# Side-chain swaps in a nanobody designed against a tropomodulin-2-like protein

The target was a tropomodulin-2-like protein from Anneissia japonica, and the sequence used may represent a single domain of it. The binder was a 118-residue nanobody, numbered here sequentially rather than by an antibody scheme.

Target sequence: MEPENNLDVDKALKQVQENDPELTSLNMNNIKNIPIPTLISLSEALHKNTHLKTLSMASTDLTDRIAKALGEAIEANTALTCLNLESNFITGTGIQAIMKALLNNETLSELRIANQ

Starting nanobody: QVQLVETGGGLVQAGGSLRLSCATSGFDISIWFAGWYRQAPGKERELVASILSDGTINYADSVKGRFTISRDNAKNTISLEMNSLKPDDTAVYYCNIWPRRGVLYRNWGQGTQVTVSS

Predicted starting complex, target first:
């Protein structure tokens, strides 16, 4: 039985979009049914966010579409150091997008992307 | 502590073949993503082939059908077989590995030069 995550996703998205210096770690693990536009907006917000160090999205039913958006964000982002994408539905195409983005990122230090 | 040594480059005529090898140490590559990259003078480094821990393989469109990546987990080596080489394949070729879980490795080896003459 997976632990319940009561995070207010819309509030968290707004914090990331506004570059809130208080939000340095965001745990979205186990949250299902997040609307695709919300996940895309979160990925886009990471492009310019300078405070979020840790983002966990394990078991959130992510697919290649979101992995590609996250790859684009990782390529530009210089704050995020730990990214957890374990236990999702990311295929080789999405994983390759992340690997390509890592070629241009110098700040991400930990990646978890197993169990897809 | 991870070390990457690329070998097998050289000068070949267009249409020729080369086999590159990447010796890795310090990590068990059976649990890592591995890739071959190349960088031509004045251009950005690009990913040309990758092999994932589950055996999934991807190629850049420019090399698809001509290059083959493979991995020997017992010897901790990653290979790139390059056939039907073109002058546009001229570059320094690098291997690198990426974890599926844990600390990212960002050190590049010296690479191996591939030069394809017309």
């Amino acid at each position: 039985m997976e632990p319940e995550n009561n995070l207010d996703v819309d509030k968290a998205l707004k914090q990331v979009q506004e570059n809130d210096p208080e939000l340095t770690s965001l745990n979205m693990n186990n949250i299902k049914n997040i609307p695709i536009p919300t996940l895309i907006s979160l990925s886009e917000a990471l492009h310019k966010n300078t405070h979020l160090k840790t983002l966990s999205m394990a078991s959130t039913d992510l697919t290649d579409r979101i992995a590609k958006a996250l790859g684009e964000a990782i390529e530009a982002n210089t704050a995020l150091t730990c990214l957890n994408l374990e236990s999702n539905f990311i295929t080789g195409t999405g994983i390759q997008a992340i690997m390509k983005a890592l070629l241009n990122n110098e700040t991400l230090s930990e990646l978890r992307i197993a169990n897809q | 502590q991870v070390q990457l040594v690329e070998t097998g480059g050289g000068l070949v005529q267009a249409g020729g073949s080369l086999r590159l090898s990447c010796a890795t140490s310090g990590f068990d590559i059976s649990i890592w993503f591995a890739g071959w990259y190349r960088q031509a003078p004045g251009k950005e480094r690009e990913l040309v082939a990758s092999i994932l821990s589950d055996g999934t393989i991807n190629y850049a469109d420019s090399v698809k059908g001509r290059f083959t990546i493979s991995r020997d987990n017992a010897k901790n080596t990653i290979s790139l077989e390059m056939n039907s080489l073109k002058p546009d394949d001229t570059a320094v070729y690098y291997c690198n590995i990426w974890p599926r879980r844990g600390v990212l490795y960002r050190n590049w080896g010296q690479g191996t030069q591939v030069t394809v003459s017309s």

The site on the target comprised a helix bearing I95, Q96, M99, L102 and L103, the loop from N105 to S109, a short strand from E110 to R112 and the tail beyond it. The nanobody's CDR1, CDR2 and framework faced the helix, while CDR3 also reached the loop and strand.

Nothing was measured in the laboratory: every structure and every effect came from computational prediction. Each round altered the best design so far, called the baseline.

## Round 1. S50T and L104K

Swapping S50T in CDR2 together with L104K in CDR3 was predicted to impair binding. Binder S50 had only grazed target Q96 and M99, whereas binder L104 had nestled against target L102, L108, S109 and L111. The variant could not be placed reliably. A charge among those leucines may have been costly, but the two swaps could not be separated.

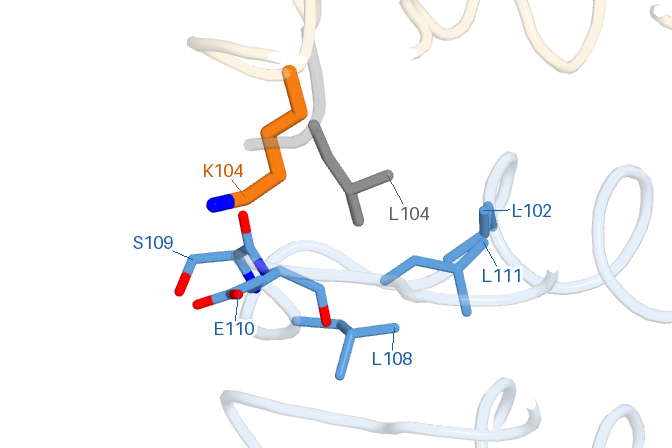
L104K is overlaid on the earlier pose near target L102, L108 and L111, with the old side chain gray, the new one orange and target residues blue. These views use one predicted model apiece and draw its polar contacts as dashes; only those that persist from model to model count as bonds in the text.

## Round 2. F33L and W98R

The pairing of F33L in CDR1 with W98R in CDR3 was also expected to impair binding. Binder F33 had covered target I95, M99 and I113, and binder W98 had lain against target M99 and L102. No dependable complex emerged. Two rings had left a hydrophobic surface and a charge had arrived, so either swap might have been responsible.

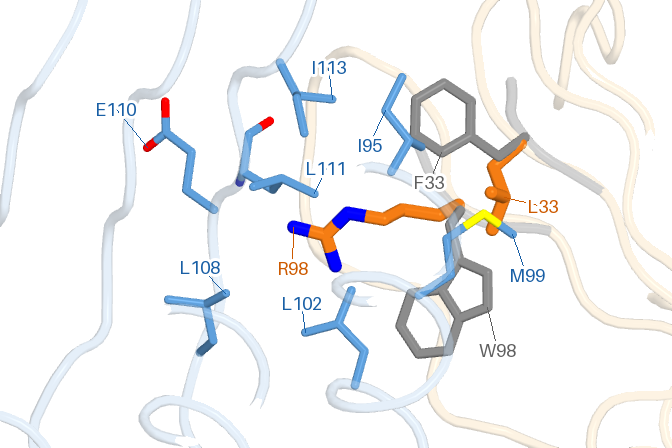
W98R and F33L are overlaid on the earlier pose beside target I95, M99, L102 and I113.

## Round 3. F33Y

On its own, F33Y was predicted to impair binding. The tyrosine still met target M99 but lost the phenylalanine's contacts with target I95 and I113. In this setting, the added hydroxyl may have shifted the ring away from the two isoleucines. The starting design remained the baseline.

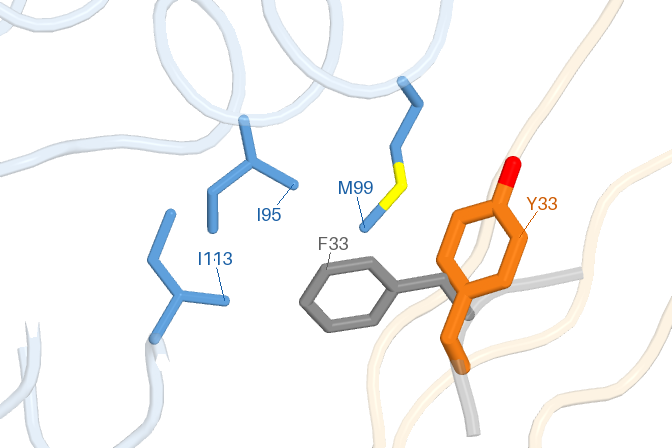
F33Y is shown with target I95, M99 and I113.

## Round 4. S50L

For S50L, the prediction was improved binding. Where serine had hardly reached the target helix, leucine rested against its I95 and Q96, although binder F33 gave up its own contact with I95. The larger nonpolar side chain probably filled space that serine had left empty. This variant became the baseline.

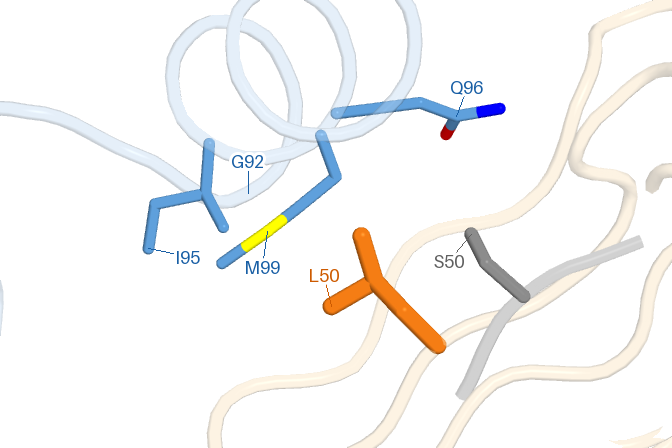
S50L is shown with target G92, I95, Q96 and M99.

## Round 5. F33Y and Y59H

Combining F33Y with Y59H in CDR2 was predicted to improve binding, and both were carried forward. The contacts at these positions explained little: binder residue 33 stayed on target M99, and binder residue 59 remained at the fringe of target Q96. Elsewhere, binder L47 gained target M99, binder W32 lost it, and binder L104 gained target E110.

Unlike in round 3, the ring at 33 had no contact with target I95 to lose, which may have made tyrosine easier to accommodate. Neither swap could be credited alone.

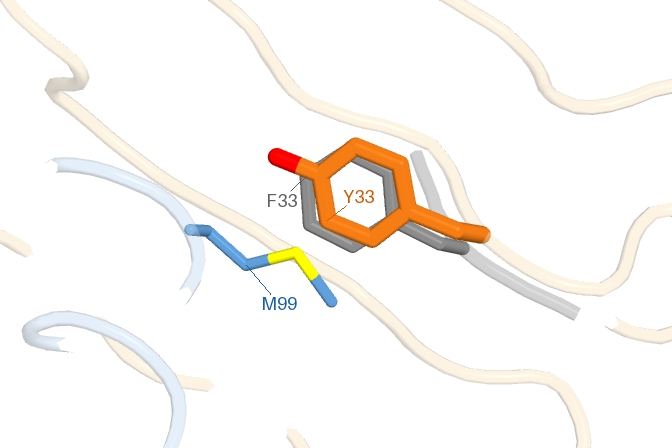
F33Y is shown beside target M99.

## Round 6. G102P

G102P in CDR3 was predicted to impair binding severely. Proline preserved the glycine's main-chain hydrogen bond with target L111 and added contacts with target E110 and R112. Binder L47, however, lost both its backbone hydrogen bond to target Q96 and its contact with target M99, while touching target K100 instead. The rigid ring may have altered how the whole nanobody sat.

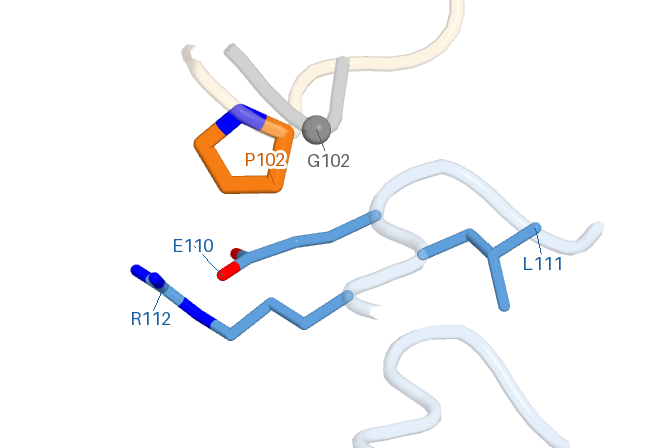
G102P is shown with target E110, L111 and R112.

## Round 7. Y33M

With Y33M, modelled binding was greatly impaired. Methionine reached target I95 as well as M99, yet binder L47 lost its bond to target Q96 and its packing on M99, and binder L104 left target E110. A flexible chain perhaps supported the surrounding interface less well than a flat ring, despite touching more of the target.

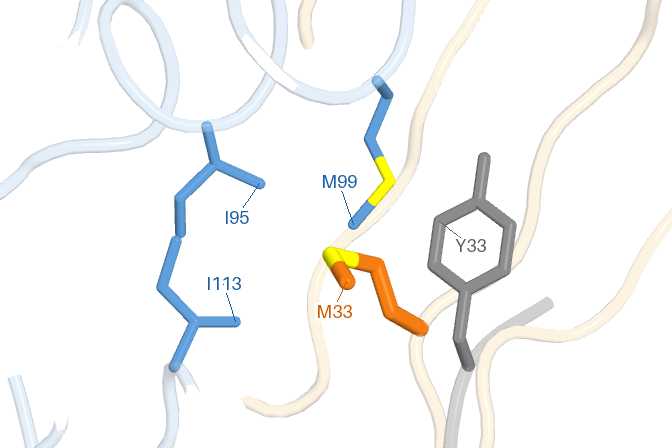
Y33M is shown with target I95, M99 and I113.

## Round 8. Y33F and L50K

Together, Y33F and L50K were predicted to impair binding markedly. The outgoing binder residues had lain on the target helix, Y33 on M99 and L50 on I95 and Q96, and no credible arrangement was found without them. Phenylalanine had been tolerated at 33 earlier, so a charged lysine beside target I95 was the likelier cause, though it was not tested alone.

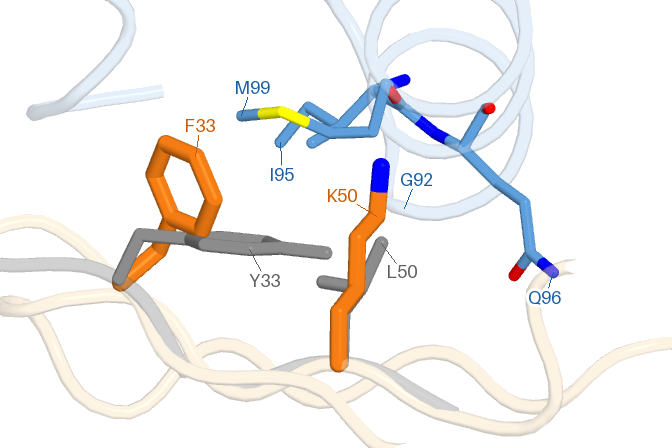
L50K and Y33F are overlaid on the earlier pose near target G92, I95, Q96 and M99.

## Round 9. L104F

The swap L104F greatly impaired predicted binding. Leucine had fitted among target L102, L108, S109, E110 and L111, with a main-chain hydrogen bond to S109. Phenylalanine merely brushed L108 and S109. The backbone bonds from binder G102 to target L111 and from binder L47 to target Q96 also disappeared. The ring was probably too bulky for this recess and pushed CDR3 off the strand.

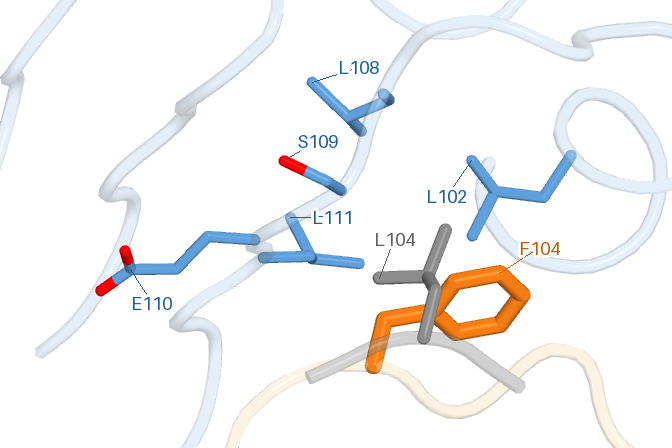
L104F is shown with target L102, L108, S109, E110 and L111.

## Round 10. Y33I

Y33I was expected to impair binding substantially. Tyrosine had sat against target M99, but isoleucine made only glancing contact with it and with target I95. Binder L50 slid from I95 to M99, and binder L47 lost its hold on target Q96 and M99. New main-chain bonds from binder R100 to target I113 and A114 did not compensate. As with methionine, the result suggested a need for an aromatic ring.

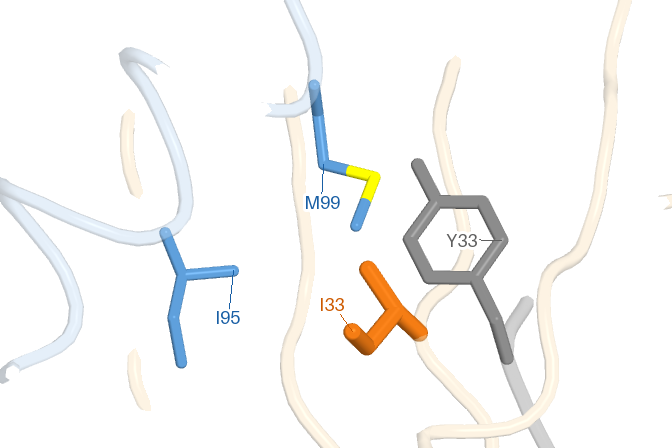
Y33I is shown with target I95 and M99.

## Round 11. D54V

After D54V in CDR2, predicted binding was badly impaired. The aspartate had hydrogen-bonded to the backbone of target N115, which a valine side chain cannot do, and valine found no lasting partner. Binder Y33 moved from target M99 to I95 and I113, and binder L47 lost its bond to target Q96. The aspartate may therefore have helped fix the nanobody's orientation.

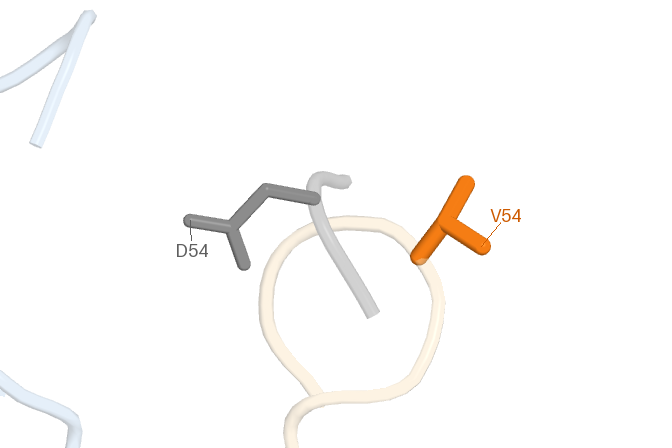
D54V is shown with the old binder laid onto the new pose, and no target residue is near enough to be drawn.

## Round 12. W32F

W32F in CDR1 was predicted to impair binding heavily. Tryptophan had leaned on target A114, whereas phenylalanine kept no stable contact. Binder Y33 picked up target I95 and I113, but binder W98 lost target L111, and binder L47 lost its Q96 bond and M99 contact. The smaller ring seemed too short to brace against the target's tail.

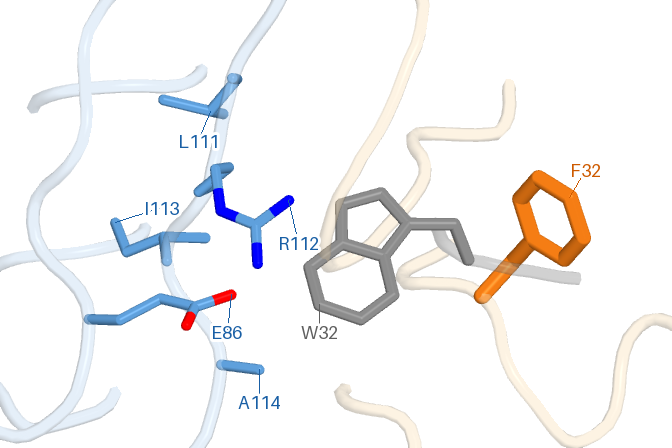
W32F is shown with target E86, L111, R112, I113 and A114.

## Round 13. L50S

The reversion L50S sharply impaired computed binding. Leucine's packing against target I95 and Q96 vanished, and serine made no consistent contact in its place. With no other contact change apparent, this supported the inference from round 4 that the position needed nonpolar bulk.

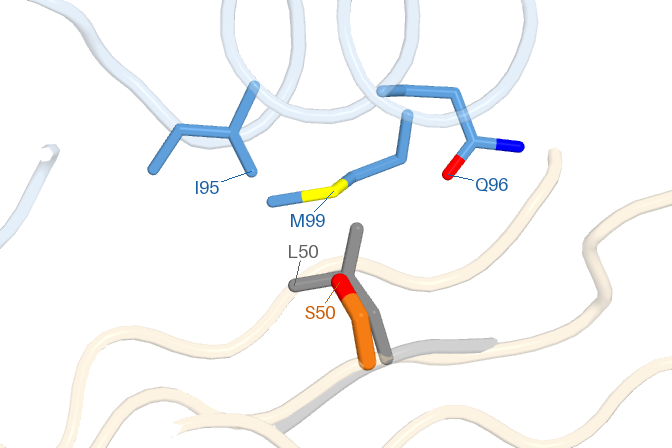
L50S is shown with target I95, Q96 and M99.

## Round 14. L50I

L50I was predicted to impair binding, though less than serine had. Isoleucine touched target I95 and Q96 as leucine did, but the backbone bond from binder L47 to Q96 was lost. Branching closer to the main chain may have changed the fit against the helix, implying that shape mattered as well as hydrophobicity.

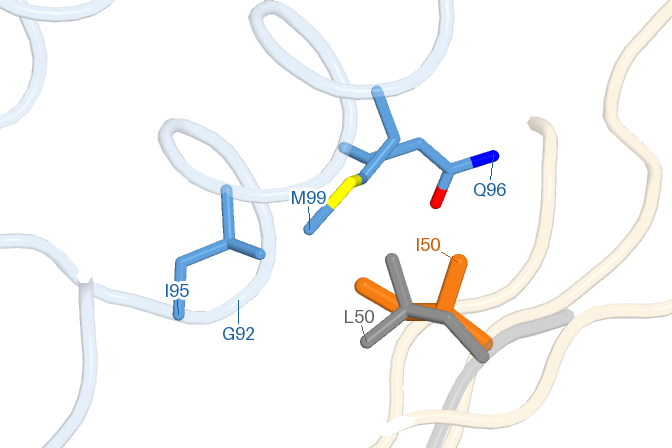
L50I is shown with target G92, I95, Q96 and M99.

## Round 15. G102A and R106Y

The CDR3 swaps G102A and R106Y were jointly predicted to impair binding severely. Binder G102 had paired with the backbone of target L111. Binder R106 had hydrogen-bonded to target N105 and the main chain of N105 and L108, while resting on target E106. The resulting complex was too uncertain to interpret. Tyrosine lacks arginine's multiple donors, and alanine restricts the backbone more than glycine, so either could have contributed.

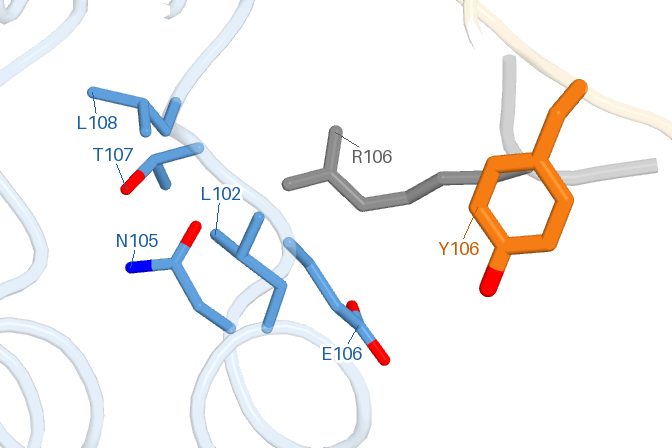
R106Y is overlaid on the earlier pose near target L102, N105, E106, T107 and L108.

## Round 16. L104I

With L104I, binding was predicted to improve, and the swap was kept. Isoleucine retained leucine's contacts with target L102, L108, S109, E110 and L111, including the main-chain bond to S109, so the contacts did not explain the gain. Its β-branched side chain favors an extended backbone and may have steadied CDR3 alongside the target strand without adding bulk.

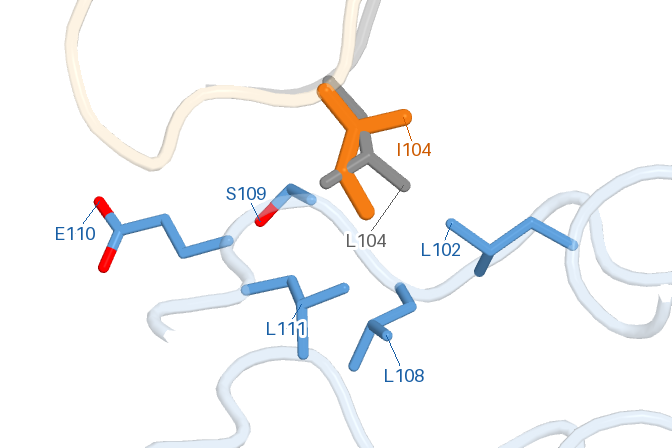
L104I is shown with target L102, L108, S109, E110 and L111.

## The resulting design

The best design carried F33Y, S50L, Y59H and L104I. Its predicted binding was far better than that of the starting nanobody, and its interface was modelled with confidence.

Final sequence: QVQLVETGGGLVQAGGSLRLSCATSGFDISIWYAGWYRQAPGKERELVALILSDGTINHADSVKGRFTISRDNAKNTISLEMNSLKPDDTAVYYCNIWPRRGVIYRNWGQGTQVTVSS

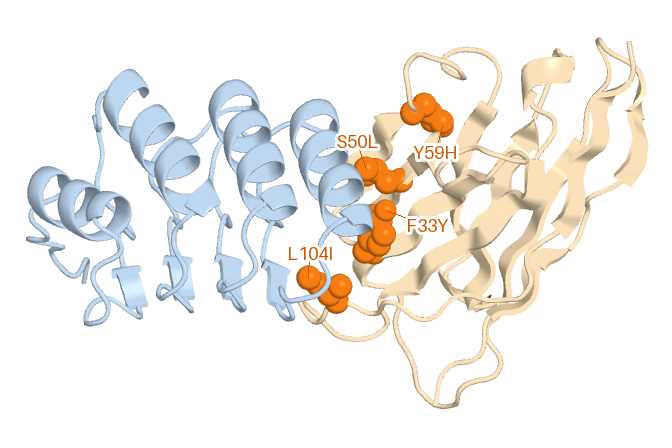
The whole final complex is shown with the target pale blue, the binder pale orange and the side chains that differ from the start as orange spheres.

## What the target wants from a binder

Against the target helix, the predictions favored leucine at binder position 50, covering target I95 and Q96, and an aromatic ring at 33, over target M99. Tyrosine at 33 was favored only in the company of L50 and H59. Binder L47, W98, Y37 and W108 completed this largely hydrophobic face, although none was tested alone.

Along the target loop and strand, the predictions favored a compact aliphatic residue at binder 104, preferably isoleucine, and glycine at 102, with main-chain bonds to target S109 and L111 respectively. Binder R106 supplied hydrogen bonds to the loop, but its contribution was not isolated. At the tail, tryptophan was preferred at binder 32 for target A114, and aspartate at 54 for the backbone of target N115.

The predictions argued against serine or isoleucine at binder 50, methionine or isoleucine at 33, phenylalanine at 32 or 104, valine at 54 and proline at 102. Positive charges at 50, 98 and 104 also looked unfavorable, though each came with a second swap. New contacts were no guarantee of better predicted binding, especially when the backbone bond from binder L47 to target Q96 was lost.